User: My target is a DUF4440 domain-containing protein from Pseudomonadota, possibly just one domain of it.
Target sequence: MQTADTSLLQVLQSLEVELHKPAARSDAGRLDALLHDDFREFGLSGAFYTKVDIMLRLPAEAQHAVVVADRFELRRLGECVVLLTYRSARRLPDGNLDGFARRSSVWEHSSLGWQMSFHQGTPTAPYEPGDGIAAADFGEGDR
My starting design, a 65-residue minibinder: VLSEEERRALRRALAAKLREAEREFRYVMRRLAGSPSYSPREKRELIEVLERRLERMRARLEAVQ

Structure prediction before any mutation:
């Protein structure tokens, strides 16, 4: 599918996935670039986080599990405002999954680029992550 | 185009967000003071990022007349 929305979905999905990774979460400059100054988040527990809370880093949390996410969908809410939805789980070192959630993010575009202004996770029943990856979409390196 | 009342309401909301951000910045400064959990470089980088955020928020408030 080659619409402007398909290309935007790929861009925002990539940015969203970057924010899942420890490298971005420990990089104050990158977080500043990707998070709106008014950023707000409701976590799975209902805990509330601001941009500052994210930037102070929570070293004990992000280092144990890999976030696996799929079924990204994009909906334009306005010319410069997008709702991105998906589901996610955490893959533990033993290969098991937990933390199954439905996720929503609001992304806003300005002269600063695309920035996430809101994120919320809601716990959901376990599911089997799809392989989800079309051929040649991700990290194929030299396979 | 915003009405005069809508403009006043927007200024109040932006000012409240700025005050919150200023409180957060002071909290960060206290948490970083003497903390062994952050290197001097990490402290400097975080402070610089948050100062730029405050500058952007102040500019946004000033732009609403």
């Amino acid at each position: 599918m080659q619409t402007a929305d398909t290309s935007l979905l790929q861009v925002l999905q990539s940015l969203e996935v970057e924010l899942h990774k420890p490298a971005a979460r420990s990089d104050a400059g990158r977080l500043d670039a990707l998070l709106h100054d008014d950023f707000r988040e409701f976590g799975l527990s209902g805990a509330f986080y601001t941009k500052v809370d994210i930037m102070l880093r929570l070293p004990a949390e992000a280092q144990h599990a890999v976030v696996v996410a799929d079924r990204f969908e994009l909906r334009r809410l306005g010319e410069c405002v997008v709702l991105l939805t998906y589901r996610s789980a955490r893959r533990l070192p033993d290969g098991n999954l937990d933390g199954f959630a439905r996720r929503s993010s609001v992304w806003e575009h300005s002269s600063l680029g695309w920035q996430m202004s809101f994120h919320q996770g809601t716990p959901t029943a376990p599911y089997e992550p799809g392989d989800g990856i079309a051929a040649a979409d991700f990290g194929e390196g030299d396979r | 185009v915003l009405s005069e009342e809508e403009r006043r309401a927007l200024r109040r909301a932006l000012a409240a967000k700025l005050r919150e951000a200023e409180r957060e910045f002071r909290y960060v400064m206290r948490r970083l003071a003497g903390s062994p959990s952050y290197s001097p470089r990490e402290k400097r980088e975080l402070i610089e990022v948050l100062e730029r955020r405050l500058e952007r928020m102040r500019a946004r408030l000033e732009a609403v007349q």
What is the site like?

Reply: The target offers a nonpolar helical patch of A28, V52, M55 and L56. Nearby are acidic D32 on a helix, D37 and D38 in a loop, and R40 and T50 on strands. The binder meets them with two helices and the loop between. Every structure and binding effect here is computed rather than measured.

User: If we swap in R53H, does the binder hold on any differently?

Reply: Yes, its predicted hold is weaker. In helix 2, arginine packs against the target's D37 and K51 and hydrogen-bonds to the D37 backbone. Histidine still bonds to D37, but gives up the backbone bond and the K51 contact. Its shorter reach may be responsible.

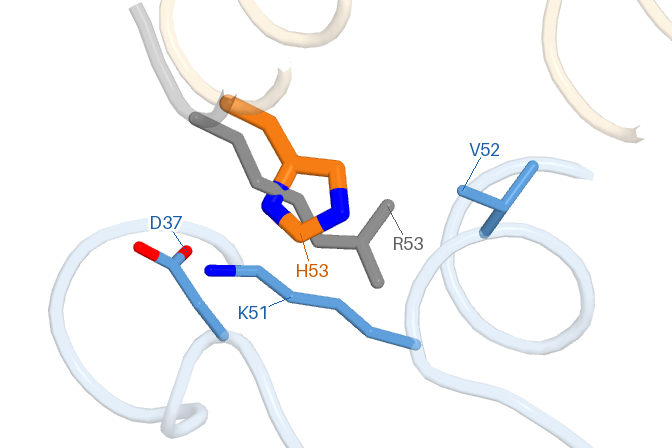
R53H near D37, K51 and V52, with the old side chain gray, the new one orange and target residues blue. Here and below, any dashes link polar atoms that lie close in one sampled model; the text goes by what most predictions agree on, which may be fewer bonds.

User: Would L50H make the binder better?

Reply: Probably not; the prediction is worse. This helix 2 leucine only grazes the target's V52 and M55, while histidine packs against V52. A polar ring may suit that greasy surface poorly.

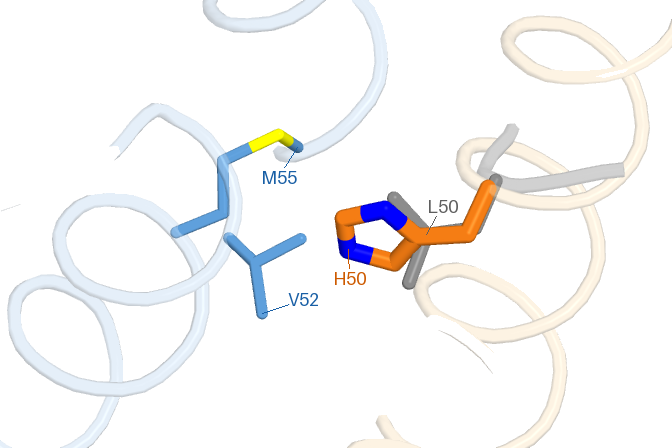
L50H beside the target's V52 and M55.

User: Consider E45I. Does it raise, lower or preserve binding?

Reply: It lowers predicted binding. The helix 2 glutamate has no steady partner, and isoleucine reaches the target's A28 and G29. But the binder shifts, breaking helix 1's salt bridges to the target's D38 and R40 and its hydrogen bond to T50. Those losses seem to outweigh the new packing.

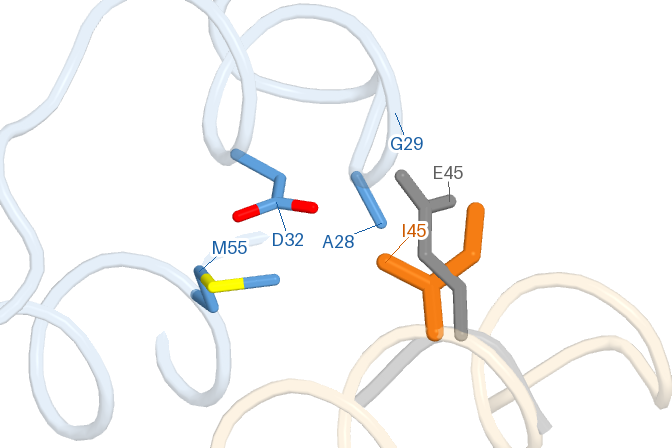
E45I near the target's A28, G29 and D32, with the old binder laid onto the new pose.

User: Should I expect A13D to boost binding?

Reply: Yes, a boost is predicted. Neither residue at this helix 1 position makes steady contact with the target, so the contacts don't explain it. This variant becomes the best design so far, and D13 carries forward.

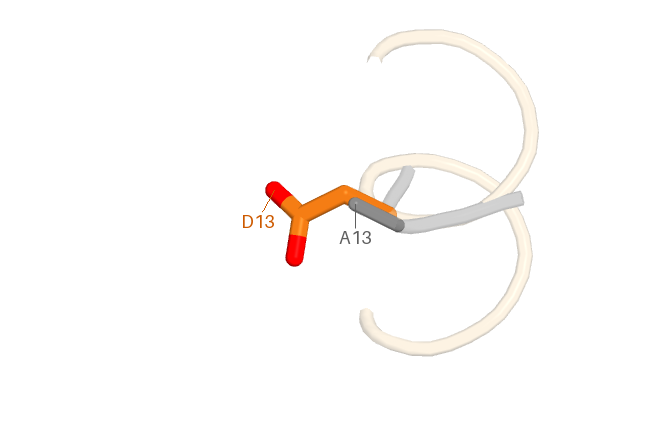
A13D, with no target residue close enough to draw.

User: What does R60N do to the strength of the complex?

Reply: It weakens the modelled complex greatly. The helix 2 arginine forms a salt bridge with the target's D38, whereas short, neutral asparagine finds no steady partner. The binder's M57 also leaves the target's D37. This acidic loop appears to want a long, positive side chain.

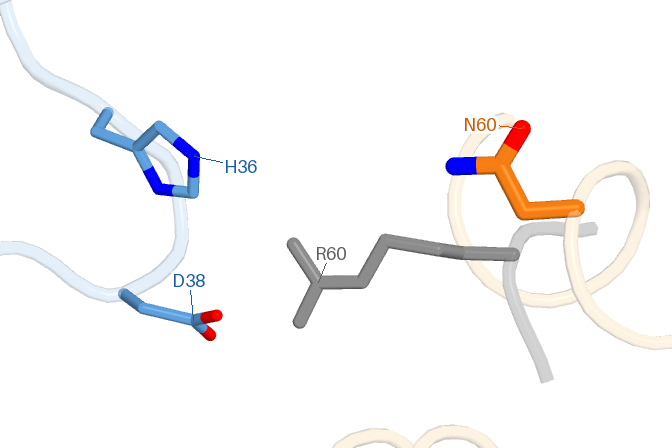
R60N near the target's H36 and D38.

User: I can only afford variants that improve binding. Does L46I with V49A qualify?

Reply: It qualifies; predicted binding goes up. Both sit in helix 2. L46 packs against the target's M55, while isoleucine only brushes that patch. V49 contacts the target's A28, D32 and M55, and alanine keeps just D32. Meanwhile, the binder's L50 settles against M55, and its R52 gains a salt bridge to D32. Less bulk may let these neighbors approach, though neither change can be credited alone. Both join D13 in the best design so far.

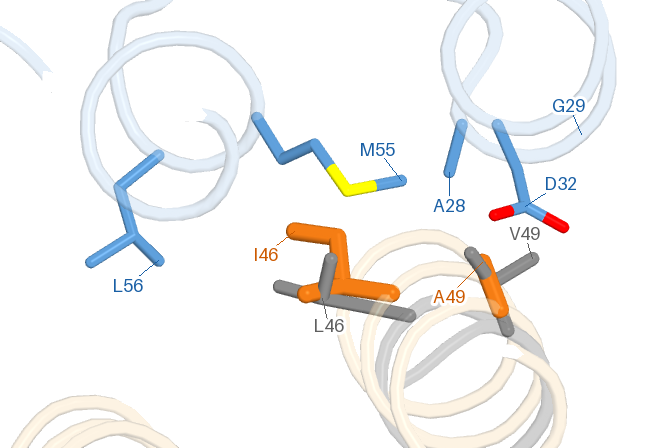
L46I and V49A beside the target's A28, D32, M55 and L56.

User: Does the binder's grip differ with K17F?

Reply: Yes, it is predicted to be far weaker. The helix 1 lysine both packs against the target's D38 and pairs with its charge. Phenylalanine packs against D38 and R40 but cannot form a salt bridge, which suggests that charge matters more than bulk here.

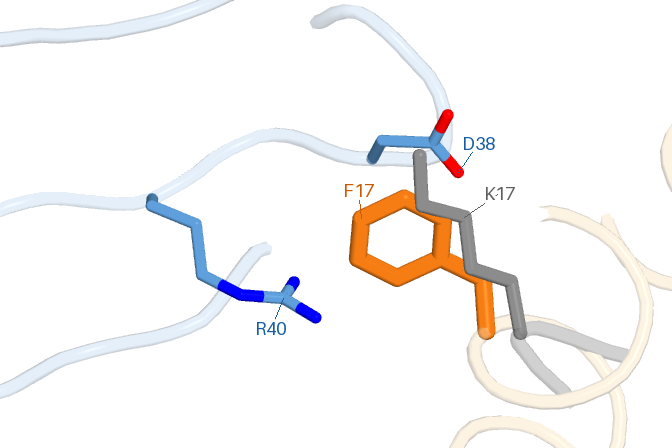
K17F beside the target's D38 and R40.

User: Would E24Q with R56Q improve the binder?

Reply: Probably not; it looks far worse in the prediction. E24, in helix 1, hydrogen-bonds to the target's T50 and rests against V52. R56, in helix 2, forms salt bridges with the target's D32 and D37 and touches L112. With both charges removed, no reliable binding arrangement emerges, and this pair alone cannot show which change is responsible.

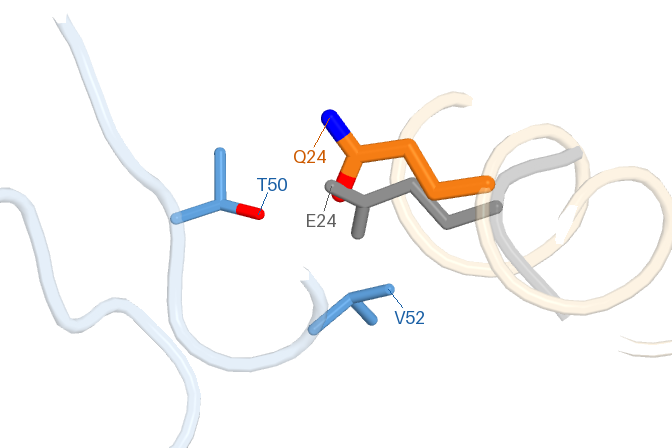
E24Q near the target's T50 and V52, with the variant laid onto the earlier design's pose.

User: Take E45Q with R56K. Does binding rise, fall or stay put?

Reply: Predicted binding falls sharply. Glutamine trades a faint touch on the target's A28 for a hydrogen bond to the G29 backbone. Lysine loses arginine's salt bridges to D32 and D37, merely grazing H36, and the binder shifts. Positive charge alone may be insufficient at binder position 56, though E45Q could share the blame.

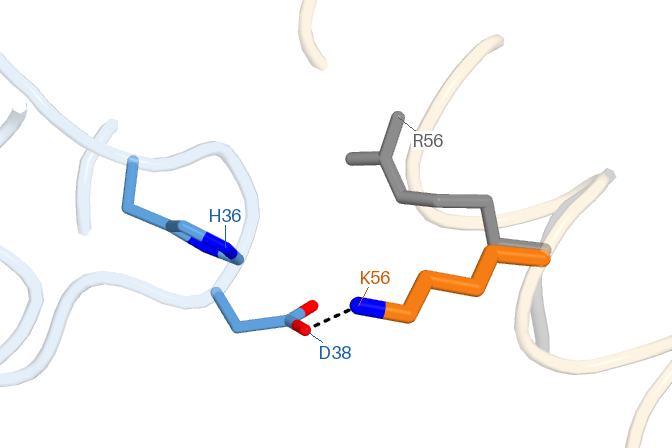
R56K near the target's H36 and D38, with the old binder laid onto the new pose.

User: Is a boost likely from E24A with R52L?

Reply: No, expect a steep decline. Alanine cannot make E24's hydrogen bond to the target's T50, and leucine in helix 2 cannot make R52's salt bridge to D32. The prediction settles on no trustworthy pose, and either loss could contribute.

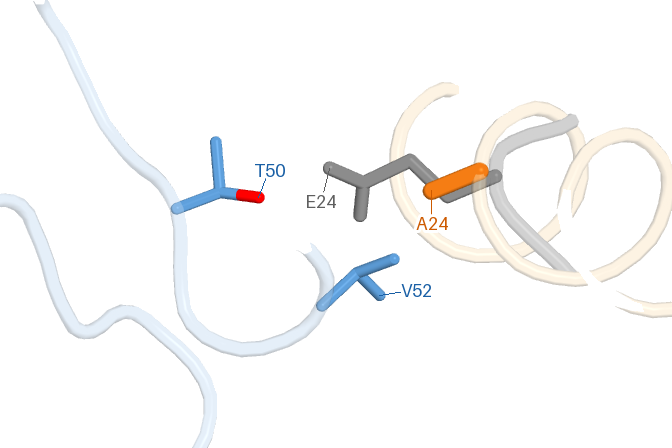
E24A near the target's T50 and V52, with the variant laid onto the earlier design's pose.

User: How does S37W with R53Y affect the complex?

Reply: It is predicted to weaken it severely. In the binder's loop, serine skims the target's L58, and tryptophan only skims P59. Tyrosine packs against the target's D37, K51 and V52 but lacks arginine's bond to the D37 backbone. That loss is the likelier cause, although the changes come together.

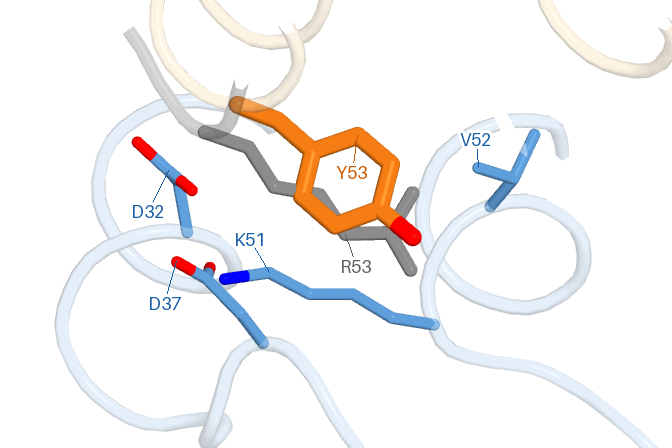
R53Y among the target's D32, D37, K51 and V52.

User: Does R56Q alone earn a place in my budget?

Reply: It doesn't; predicted binding drops steeply, with no dependable pose. Neutral glutamine cannot replace arginine's salt bridges to the target's D32 and D37. This change is therefore enough to account for the earlier result with E24Q, whose own effect remains unknown.

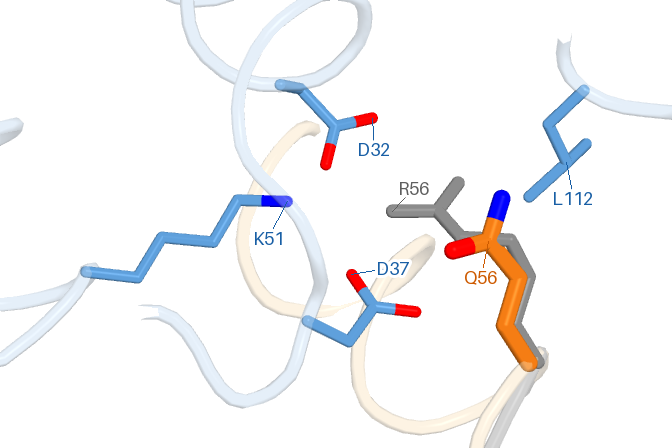
R56Q near the target's D32, D37, K51 and L112, with the variant laid onto the earlier design's pose.

User: If we swap in S37G and A49E, does the hold change?

Reply: Yes, the predicted hold is much poorer, and the binder's placement becomes uncertain. A49 sits against the target's D32, so glutamate would bring like charges together. Glycine may also loosen the binder's loop, where serine lightly touches the target's L58. The two effects cannot be separated.

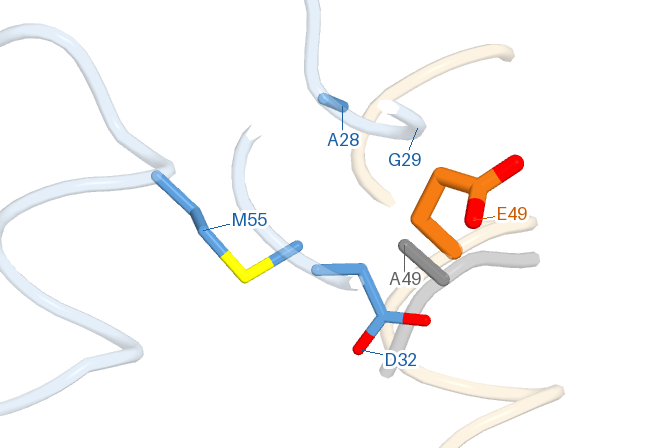
A49E near the target's A28, G29, D32 and M55.

User: Would A49L with R60K be an improvement?

Reply: Probably not; it is computed to be far worse. Leucine extends alanine's contact with the target's D32 to A28, G29 and M55, but the binder's R52 loses its salt bridge to D32, perhaps through crowding. Lysine, though positive, does not keep R60's bridge to the target's D38. Either could be costly.

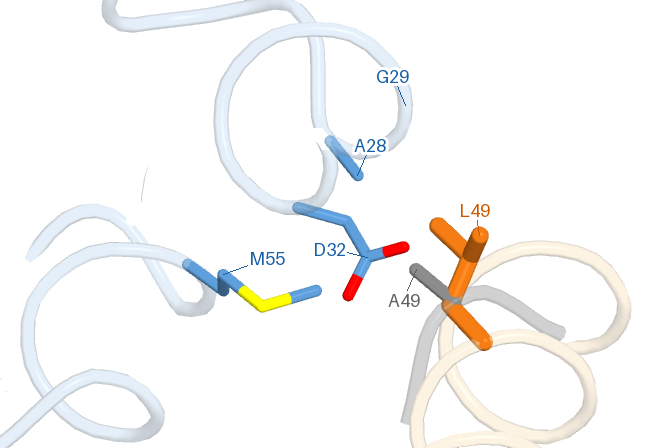
A49L beside the target's A28, G29, D32 and M55.

User: Consider I46M. Which way does binding go?

Reply: Predicted binding is roughly preserved. Like isoleucine, methionine only brushes the target's A28, M55 and L56, so this position seems to tolerate either nonpolar shape. The best design so far keeps I46.

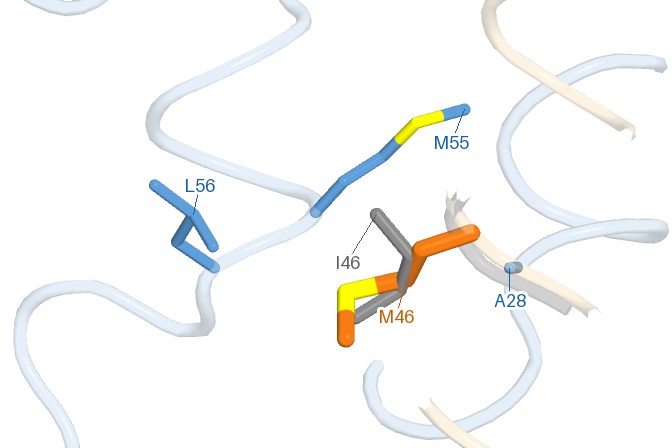
I46M near the target's A28, M55 and L56.

User: Should I expect a gain from E24A with E45A?

Reply: No, a large decline is predicted. A24 still packs against the target's V52 but loses the hydrogen bond to T50. Binder position 45 just grazes the target's A28 either way. That points toward the lost bond, without isolating it.

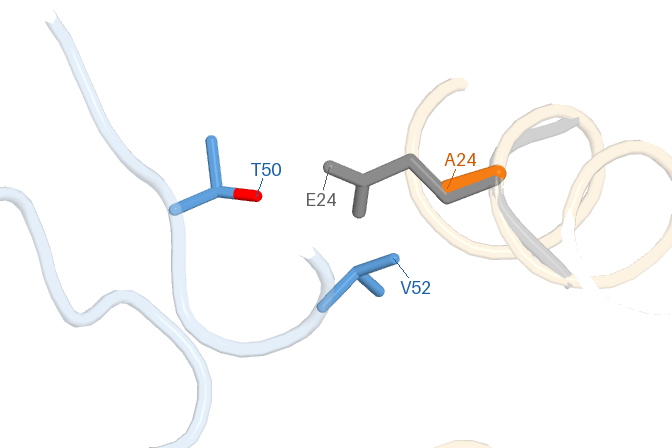
E24A beside the target's T50 and V52.

User: What does R53M with R60K do to the complex?

Reply: It weakens the predicted complex considerably. Methionine packs against the target's D37 and K51, but its side chain cannot donate arginine's hydrogen bond to the D37 backbone. Lysine again misses the salt bridge to D38. Both changes remove polar links to the acidic loop, so both may contribute.

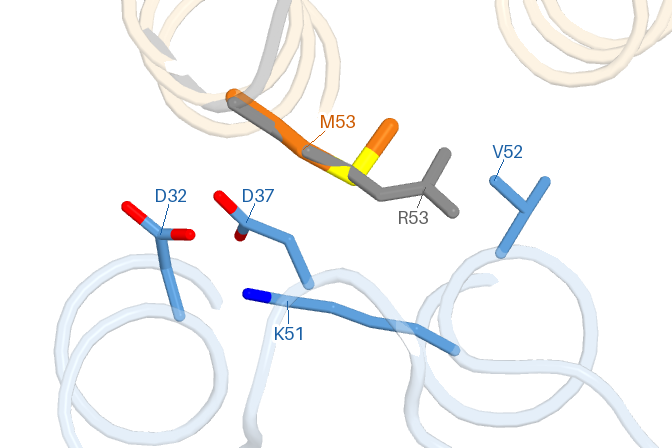
R53M among the target's D32, D37, K51 and V52.

User: Is R31H with R53H worth paying for?

Reply: It isn't; predicted binding goes down. In helix 1, H31 packs against the target's L56, which arginine hardly reaches. H53 again bonds to the target's D37 without the backbone bond. R53H was also unfavorable alone, and the added packing apparently does not make up for it.

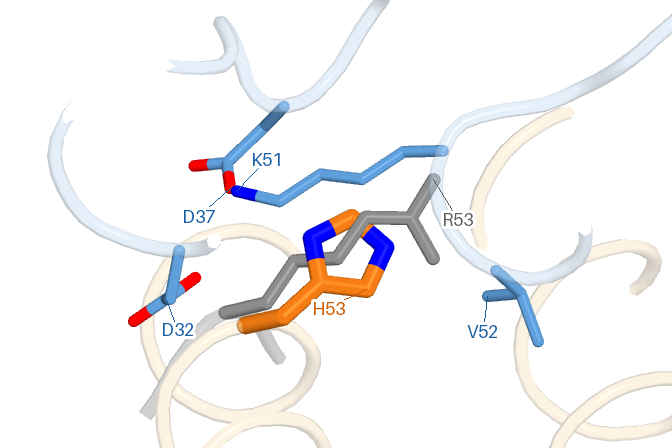
R53H beside the target's D32, D37, K51 and V52.

User: Does the binder hold on differently with just R53Y?

Reply: Yes, its predicted hold is far weaker, even without S37W. Tyrosine adds packing against the target's K51 and V52, but the bond to the D37 backbone disappears, and the binder's M57 leaves D37. Every replacement for R53 loses that bond, suggesting it matters despite arginine's closeness to the target's positive R40.

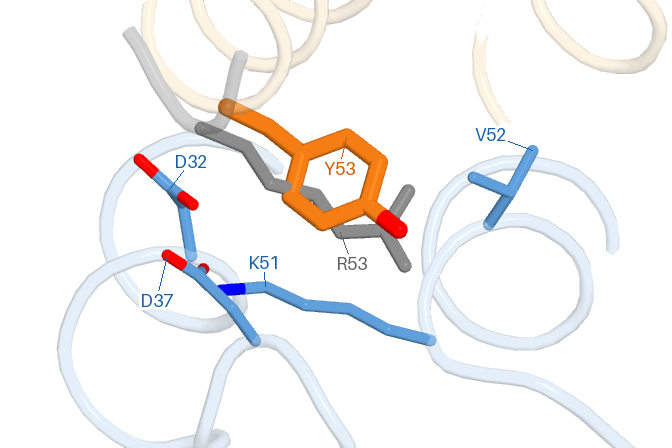
R53Y beside the target's D32, D37, K51 and V52.

User: Which design comes out best overall?

Reply: The one carrying A13D, L46I and V49A. It is predicted to bind far better than the start, with a confidently modelled interface.
Final sequence: VLSEEERRALRRDLAAKLREAEREFRYVMRRLAGSPSYSPREKREIIEALERRLERMRARLEAVQ

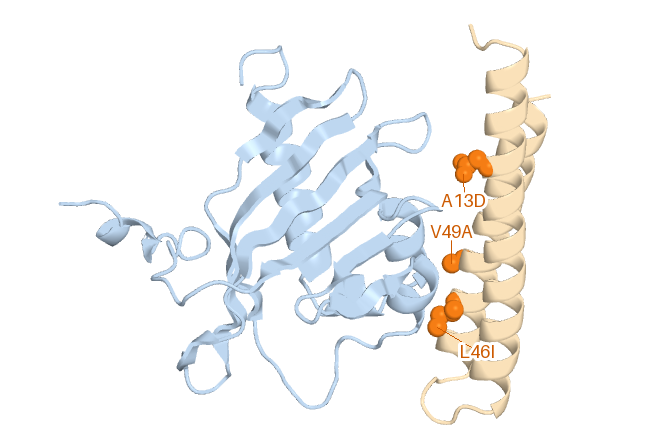
The whole final complex, with the target pale blue, the binder pale orange and side chains that differ from the start as orange spheres.

User: What does this target want from a binder?

Reply: The predictions favor long, positive side chains facing its acidic residues: the binder's K17 and R60 at D38, R56 between D32 and D37, and R53 at the D37 backbone. Changing any of these alone weakens predicted binding, and lysine does not reproduce the salt bridges at 56 or 60. The binder's R52 at D32 and E24 at T50 also look worth keeping, though they are only changed in pairs.

Against the target's V52, M55 and L56, the predictions favor modest nonpolar packing from the binder's V28 and L50, with isoleucine or methionine at 46. The best design also has small alanine at 49 and aspartate at 13, away from the interface. They disfavor histidine at binder position 50, isoleucine at 45, probably bulk or negative charge at 49, and above all trading a salt bridge or hydrogen bond for extra packing.